Side-chain replacements in a minibinder against a DUF1876 domain-containing protein

The binder covered a mixed surface of strand and helix on its target, a DUF1876 domain-containing protein from Actinomycetes. The strands offered a valine and a leucine among polar and charged side chains, and the helical part was polar and charged as well. All structures and outcomes here were computed rather than measured, with each effect inferred by comparing predicted interfaces.

Target sequence: MTDSPRKPKEWTVGVAVDEHEDQTRATAWLVWDERDVTGVGLARRNPKDEDVPVIGDELAVARALSDLARQLLAVTARDIEGVTHEHVASLE

Starting binder, 64 residues: SYMTAREVILLISYLMDNNDELYKEIMELLDEFEEEYGTPEDEDYEKFYKKLPDEINSIAERAQ

Modelled complex:
């Protein structure tokens, strides 16, 4: 029974993009083991770029994903502190 | 400052959904600061939001 192949764990990140008049907002989320992290990114709308909305979308999404990664690392730092009983400032 | 750049970004996100009047106030404040800090679309995304906590704190308190 211990010889059975193990499947890789799969984690899914969801992202929503909301194009407002003044800026684009992206929200990213990851849920695992009854925990979750979220990330938010904003991209200001430049009047000169109003004909190229995909740039705002891409930038907001990149910023949301970066924020999500930082929030996940913060969870990891707290988990490590629980094991070592020492403060962990940043893993990056 | 009392608020991190991330906390300011989250406040803006919250007001965007929940309080159009305060959202417009904060966007006007940010527009006024563009000349000193560059725009949020520059490489200083987090620096832009880090520079405003005192003015933003008043808006945050009224949003509560």
């Amino acid at each position: 029974m211990t010889d059975s192949p193990r499947k890789p764990k799969e984690w899914t990140v969801g992202v929503a993009v909301d194009e407002h008049e003044d800026q684009t907002r992206a929200t990213a989320w990851l849920v695992w083991d009854e925990r979750d992290v979220t990330g938010v990114g904003l991209a200001r709308r430049n009047p000169k770029d109003e004909d190229v909305p995909v740039i705002g979308d891409e930038l907001a999404v990149a910023r949301a994903l970066s924020d999500l990664a930082r929030q996940l690392l913060a969870v990891t730092a707290r988990d490590i502190e629980g094991v070592t009983h020492e403060h962990v400032a940043s893993l990056e | 400052s009392y608020m991190t750049a991330r906390e300011v970004i989250l406040l803006i996100s919250y007001l965007m959904d929940n309080n159009d009047e305060l959202y417009k106030e904060i966007m006007e404040l940010l527009d006024e600061f563009e000349e000193e800090y560059g725009t949020p679309e520059d490489e200083d995304y987090e620096k832009f939001y880090k520079k405003l906590p005192d003015e933003i704190n008043s808006i945050a308190e009224r949003a509560q």

In the starting model, the binder's first helix laid I9, L10 and I12 against target V40 and L42, while binder S13, M16 and D17 gathered around target R25. The second helix met target Q23 and R44, and the third reached target L42, R63 and R70. Each variant was made from the best design so far, called the template, and compared with it.

1. Replacing I with V at position 9 made essentially no difference to predicted complex formation. In the first helix, the isoleucine had rested on target L42, and the valine touched both L42 and V40. The salt bridge from binder E46 to target R70 disappeared. A smaller branched hydrophobic residue seemed adequate here, but the template kept I9.

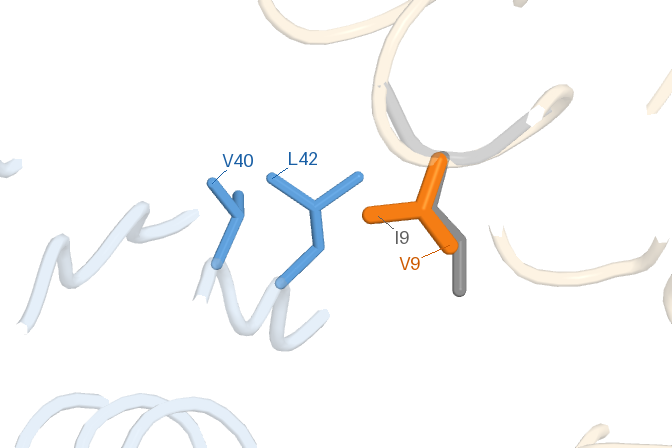
I to V at position 9 beside target V40 and L42, with the old side chain gray, the new one orange and target residues blue. Here and below, any dashes link polar atoms that lie close in one sampled model; only those that persist from model to model count as bonds in the text.

2. The variant with Y to K at position 23 looked like a far worse binder than the template in the prediction. The tyrosine, in the second helix, had hydrogen-bonded to target Q23. With lysine, the binder could not be placed reliably. A flexible, charged chain may have been a poor substitute for a ring that holds its hydroxyl in position.

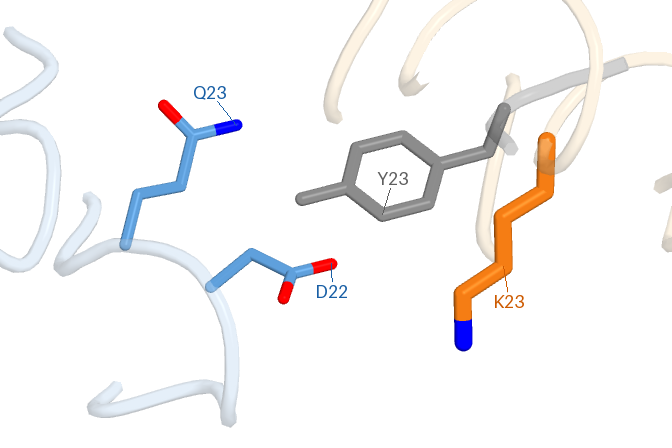
Y to K at position 23, overlaid on the earlier design's pose, with target D22 and Q23.

3. The binder was changed by S to K at position 13, and predicted binding was severely impaired. This first-helix serine had hydrogen-bonded to target R25 through both backbone and side chain. No dependable complex emerged for the lysine, which probably brought too much length and a repelling charge close to that arginine.

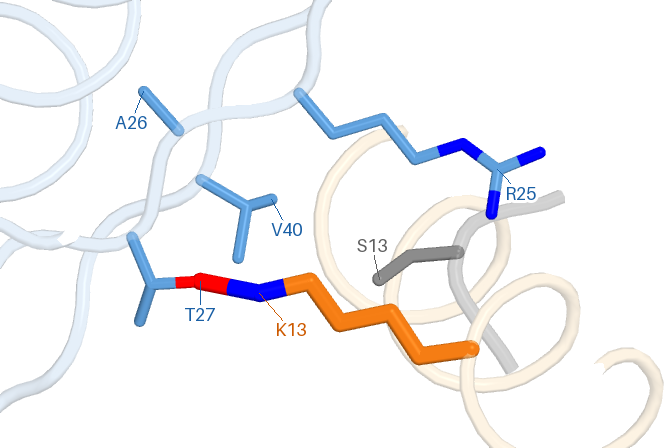
S to K at position 13, with target R25, A26, T27 and V40.

4. With M to E at position 27, the target was expected to be held much more weakly. The methionine had extended from the second helix to lie against target Q23 and R44, whereas the variant's binding geometry was uncertain. Although an acid near arginine sounds attractive, this spot may have needed nonpolar packing along the target side chains.

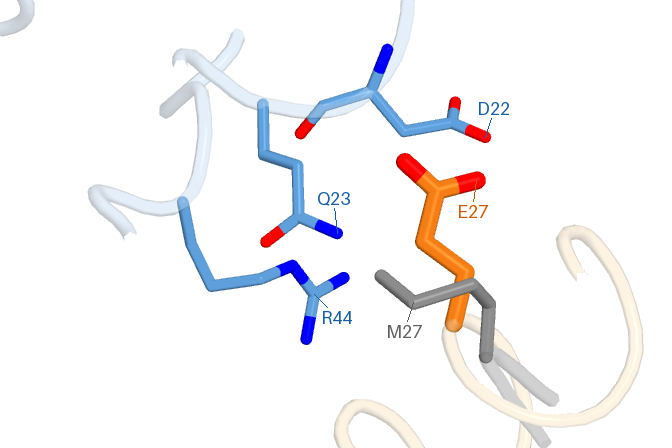
M to E at position 27, superposed on the earlier design's pose, with target D22, Q23 and R44.

5. With E to D at position 34 in place, the modelled binder plausibly bound far worse. The second-helix glutamate had formed a salt bridge with target R44. Aspartate preserved the charge, yet gave no trustworthy docking arrangement. Being one methylene shorter, it perhaps could not reach the arginine at a suitable angle.

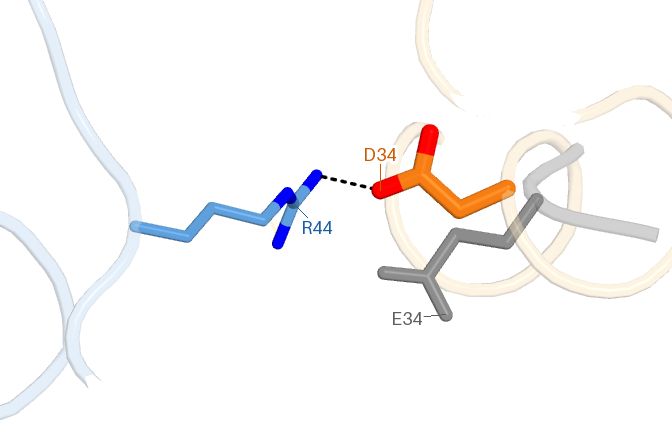
E to D at position 34, with target R44.

6. The computed consequence of Y to F at position 49 was no appreciable change in binding. The third-helix tyrosine had only grazed target L42, and phenylalanine had no persistent partner. Elsewhere, binder Y23 gained packing and a hydrogen bond with target D22. The hydroxyl at position 49 appeared dispensable, though the template stayed unchanged.

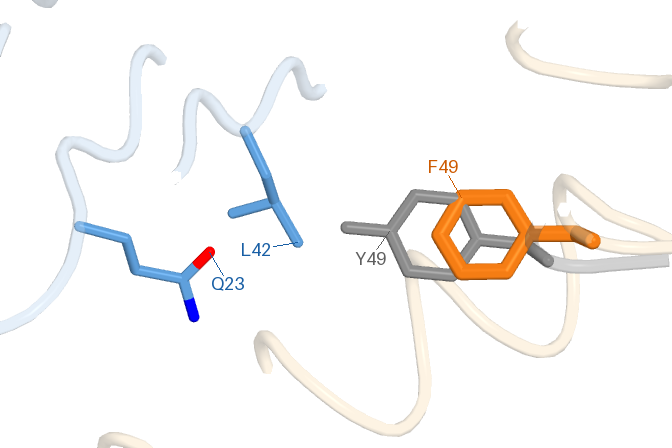
Y to F at position 49, with target Q23 and L42.

7. The variant carrying L to P at position 10 was predicted to be a much poorer binder. The leucine had covered target V40, and the proline variant found no convincing position on the target. Proline lacks both leucine's reach and a backbone amide hydrogen, so it may have removed packing and distorted the first helix together.

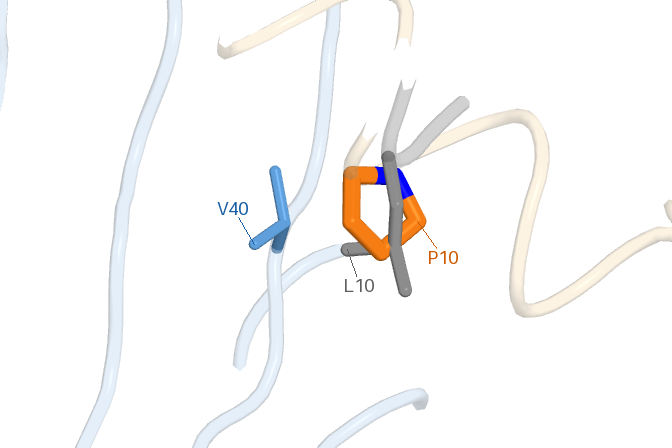
L to P at position 10, with target V40.

8. The replacement E to K at position 28 was followed by enhanced predicted binding. Neither residue at this second-helix position made sustained contact with the target, so the contacts did not explain the gain. Lysine might have eased repulsion within a very acidic helix. This variant became the template, and K28 was carried forward.

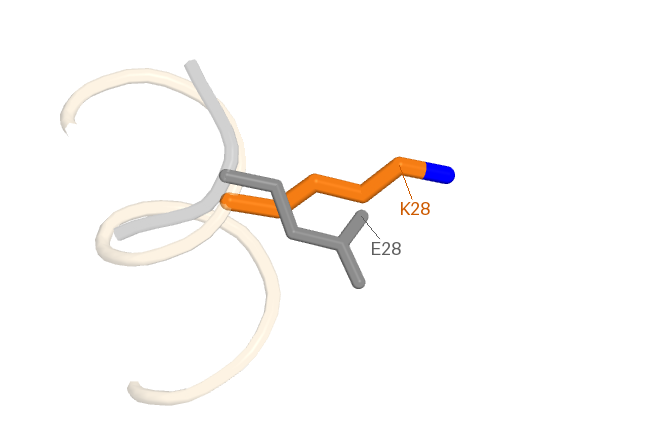
E to K at position 28, with no target residue near enough to draw.

9. Given L to V at position 10, the binder was expected to grip the target far more loosely. Leucine's contact with target V40 was gone, and valine established none of its own. Binder Y45 also lost its hydrogen bond to the target L42 backbone, and binder E46 its salt bridge with target R70. Taken with the proline result, this suggested a need for leucine's length, its preference for helices, or both.

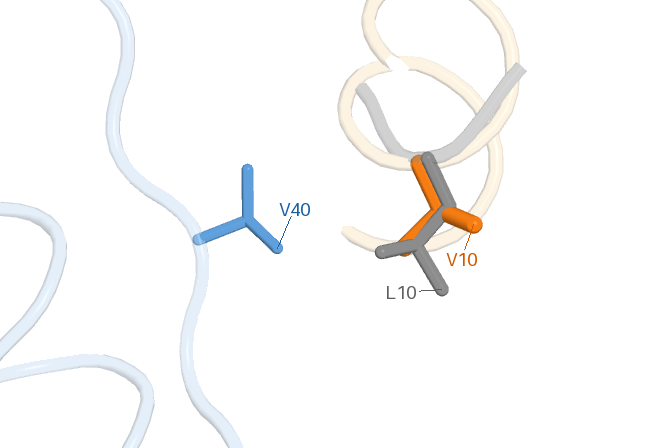
L to V at position 10, with target V40.

10. Carrying E to Y at position 41, the binder plausibly bound worse, going by the prediction. This loop glutamate had hydrogen-bonded to the backbone of target R44, touched target L59 and formed a salt bridge with target R63. Tyrosine merely brushed R63. A bulky neutral ring apparently could not replace a carboxylate in this basic region.

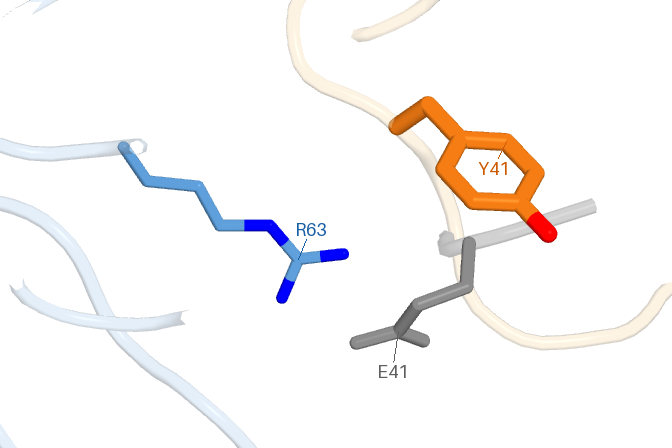
E to Y at position 41 near target R63, with the old binder overlaid on the new pose.

11. For S to D at position 13, the predicted result was a large loss in binding. Aspartate traded serine's hydrogen bonds to target R25 for a salt bridge. Binder D17 lost its own bridge to R25, along with an unfavorable approach to target D18, and binder I12 left target L42. New contacts from binder R6, I9 and D42 to target V40, G41 and R63, respectively, did not compensate. Since both charges had fared badly here, serine's small size and neutral hydroxyl probably mattered.

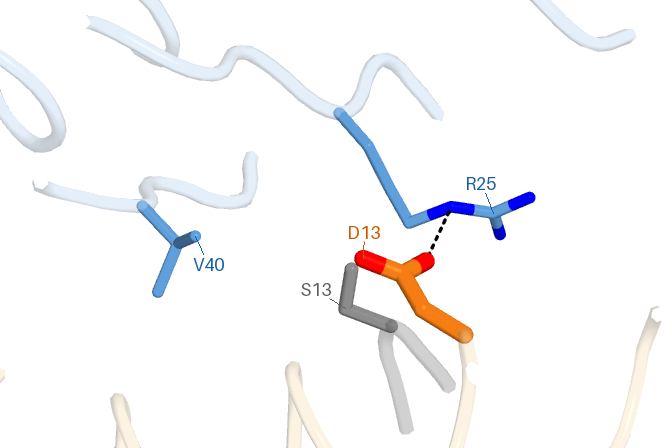
S to D at position 13, with target R25 and V40.

12. The variant with E to W at position 46 looked far weaker than the template when modelled. The third-helix glutamate had paired with target R70, and tryptophan left the complex poorly defined. That bridge had vanished harmlessly in the first variant, so the large ring itself may have caused the trouble.

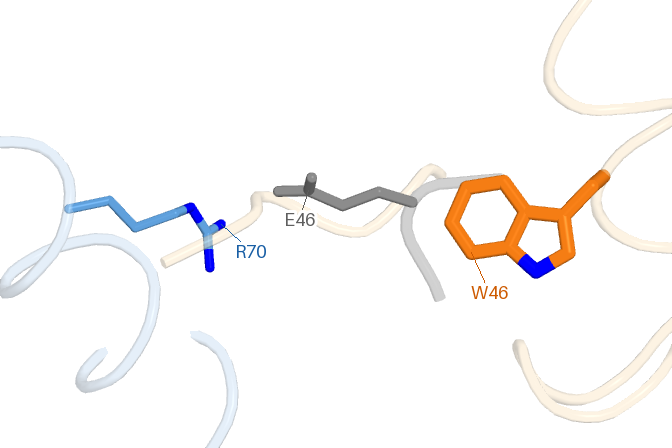
E to W at position 46, placed on the earlier design's pose, with target R70.

13. The binder received M to R at position 16, and computed binding fell sharply. In the template, this first-helix methionine nestled against target H20 and R25. The arginine variant had no reliable binding mode, perhaps because it put a positive charge beside R25 where an uncharged chain had fitted.

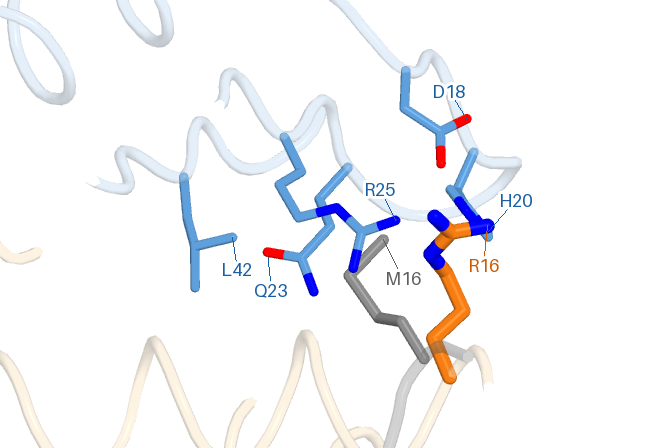
M to R at position 16, overlaid on the earlier design's pose, with target D18, H20, Q23, R25 and L42.

14. With Y to W at position 45, a much weaker hold on the target was predicted. The third-helix tyrosine had hydrogen-bonded to the target L42 backbone and leaned on target R63. Tryptophan maintained neither contact, and binder E46 lost its bridge to target R70. The larger ring, lacking a hydroxyl, presumably could not occupy the same site.

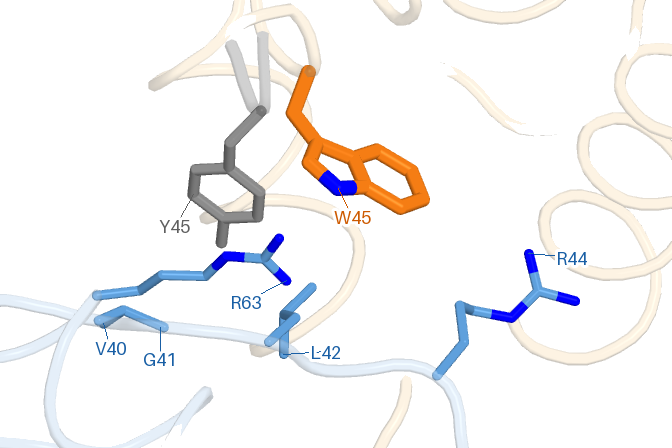
Y to W at position 45, with target V40, G41, L42, R44 and R63.

15. With M to E at position 27 introduced into the K28 template, the modelled binder plausibly bound far worse. Methionine had still lain against target Q23 and R44, and glutamate again yielded no credible placement. The repeat supported a preference for nonpolar packing over an added acid here.

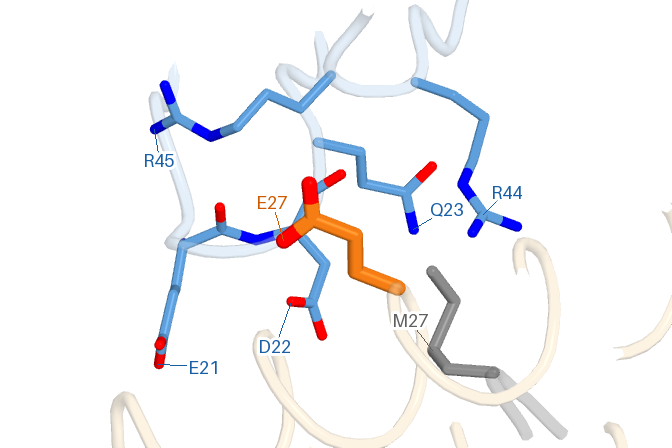
M to E at position 27, superposed on the earlier design's pose, with target E21, D22, Q23, R44 and R45.

16. The replacement D to E at position 20 brought a gain in predicted complex formation. Neither second-helix acid engaged the target consistently, but contacts shifted elsewhere. Binder T39 settled against target R44, and binder D42 gained packing and a salt bridge with target R63. Binder Y45 released target L42 and R63, and binder E46 released target R70. This rearrangement may have supplied the benefit, although its link to position 20 was unclear. E20 joined K28 in the template.

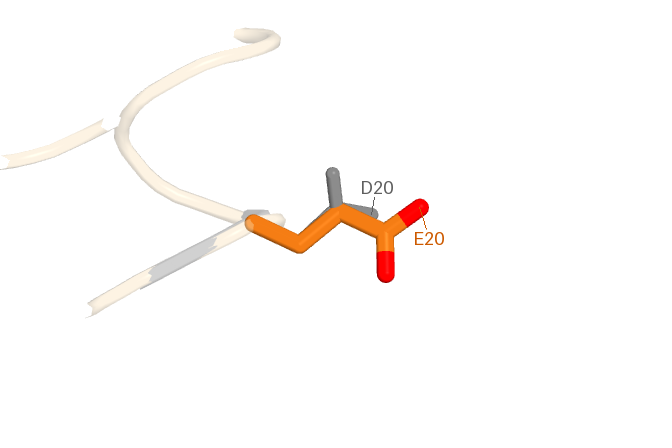
D to E at position 20, with no target residue close enough to show.

17. The variant with P to D at position 40 looked like a worse binder than the template in the model. The loop proline had rested against target R44, whereas aspartate formed a salt bridge with target R63. Packing was also lost between binder T39 and target R44, and between binder D42 and target R63. Proline's rigidity may have organized the loop, which would have been worth more than the new ion pair.

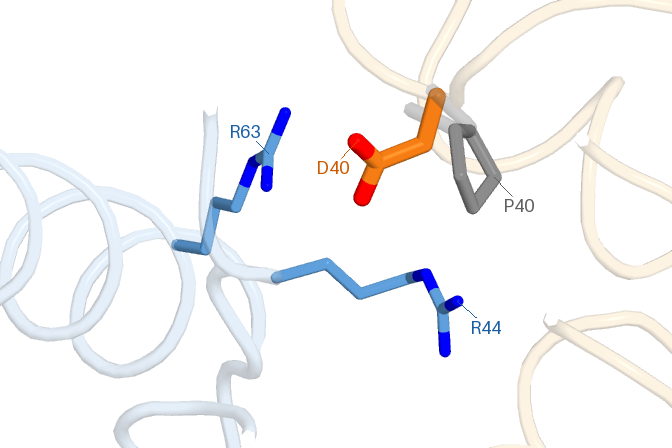
P to D at position 40, with target R44 and R63.

The best design overall was variant 16, combining E to K at position 28 with D to E at position 20. Its predicted binding was far better than that of the start, and its interface was modelled with confidence.

Final binder: SYMTAREVILLISYLMDNNEELYKEIMKLLDEFEEEYGTPEDEDYEKFYKKLPDEINSIAERAQ

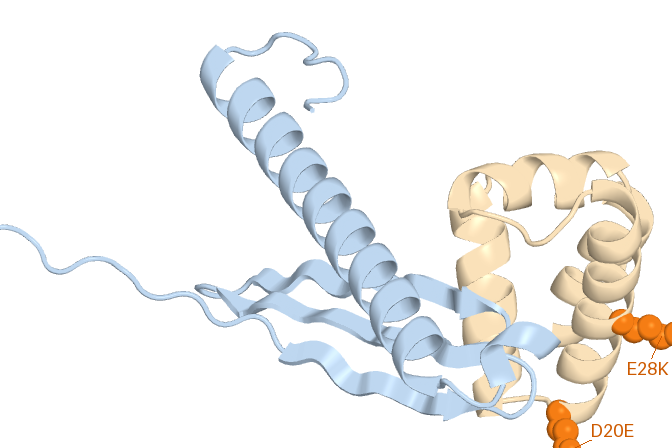
The whole final complex, with the target pale blue, the binder pale orange and the replaced side chains, E20 and K28, as orange spheres.

Along the binder's first helix, the predictions favored hydrophobic residues over target V40 and L42: leucine at position 10, isoleucine or valine at 9, and the untested I12. Beside target R25 they favored a small, neutral hydrogen-bonding residue at 13 and methionine at 16. Binder R6 and D17 supplied salt bridges to target D67 and R25, although neither was varied.

Around target Q23 and R44, the preferred binder residues were tyrosine at 23, methionine at 27 and the longer acid at 34, accompanied by L30 and D31. The loop did better with P40 and E41, and binder D42 ultimately paired with target R63 and R70. Both retained replacements lay outside the contact surface, so such positions deserved attention too. The predictions disfavored charges at binder positions 13, 16, 23 and 27 in the forms tried, shorter side chains at 10 and 34, and tryptophan at 45 or 46, and they did not reward the salt bridges introduced at 13 and 40 at the expense of existing packing.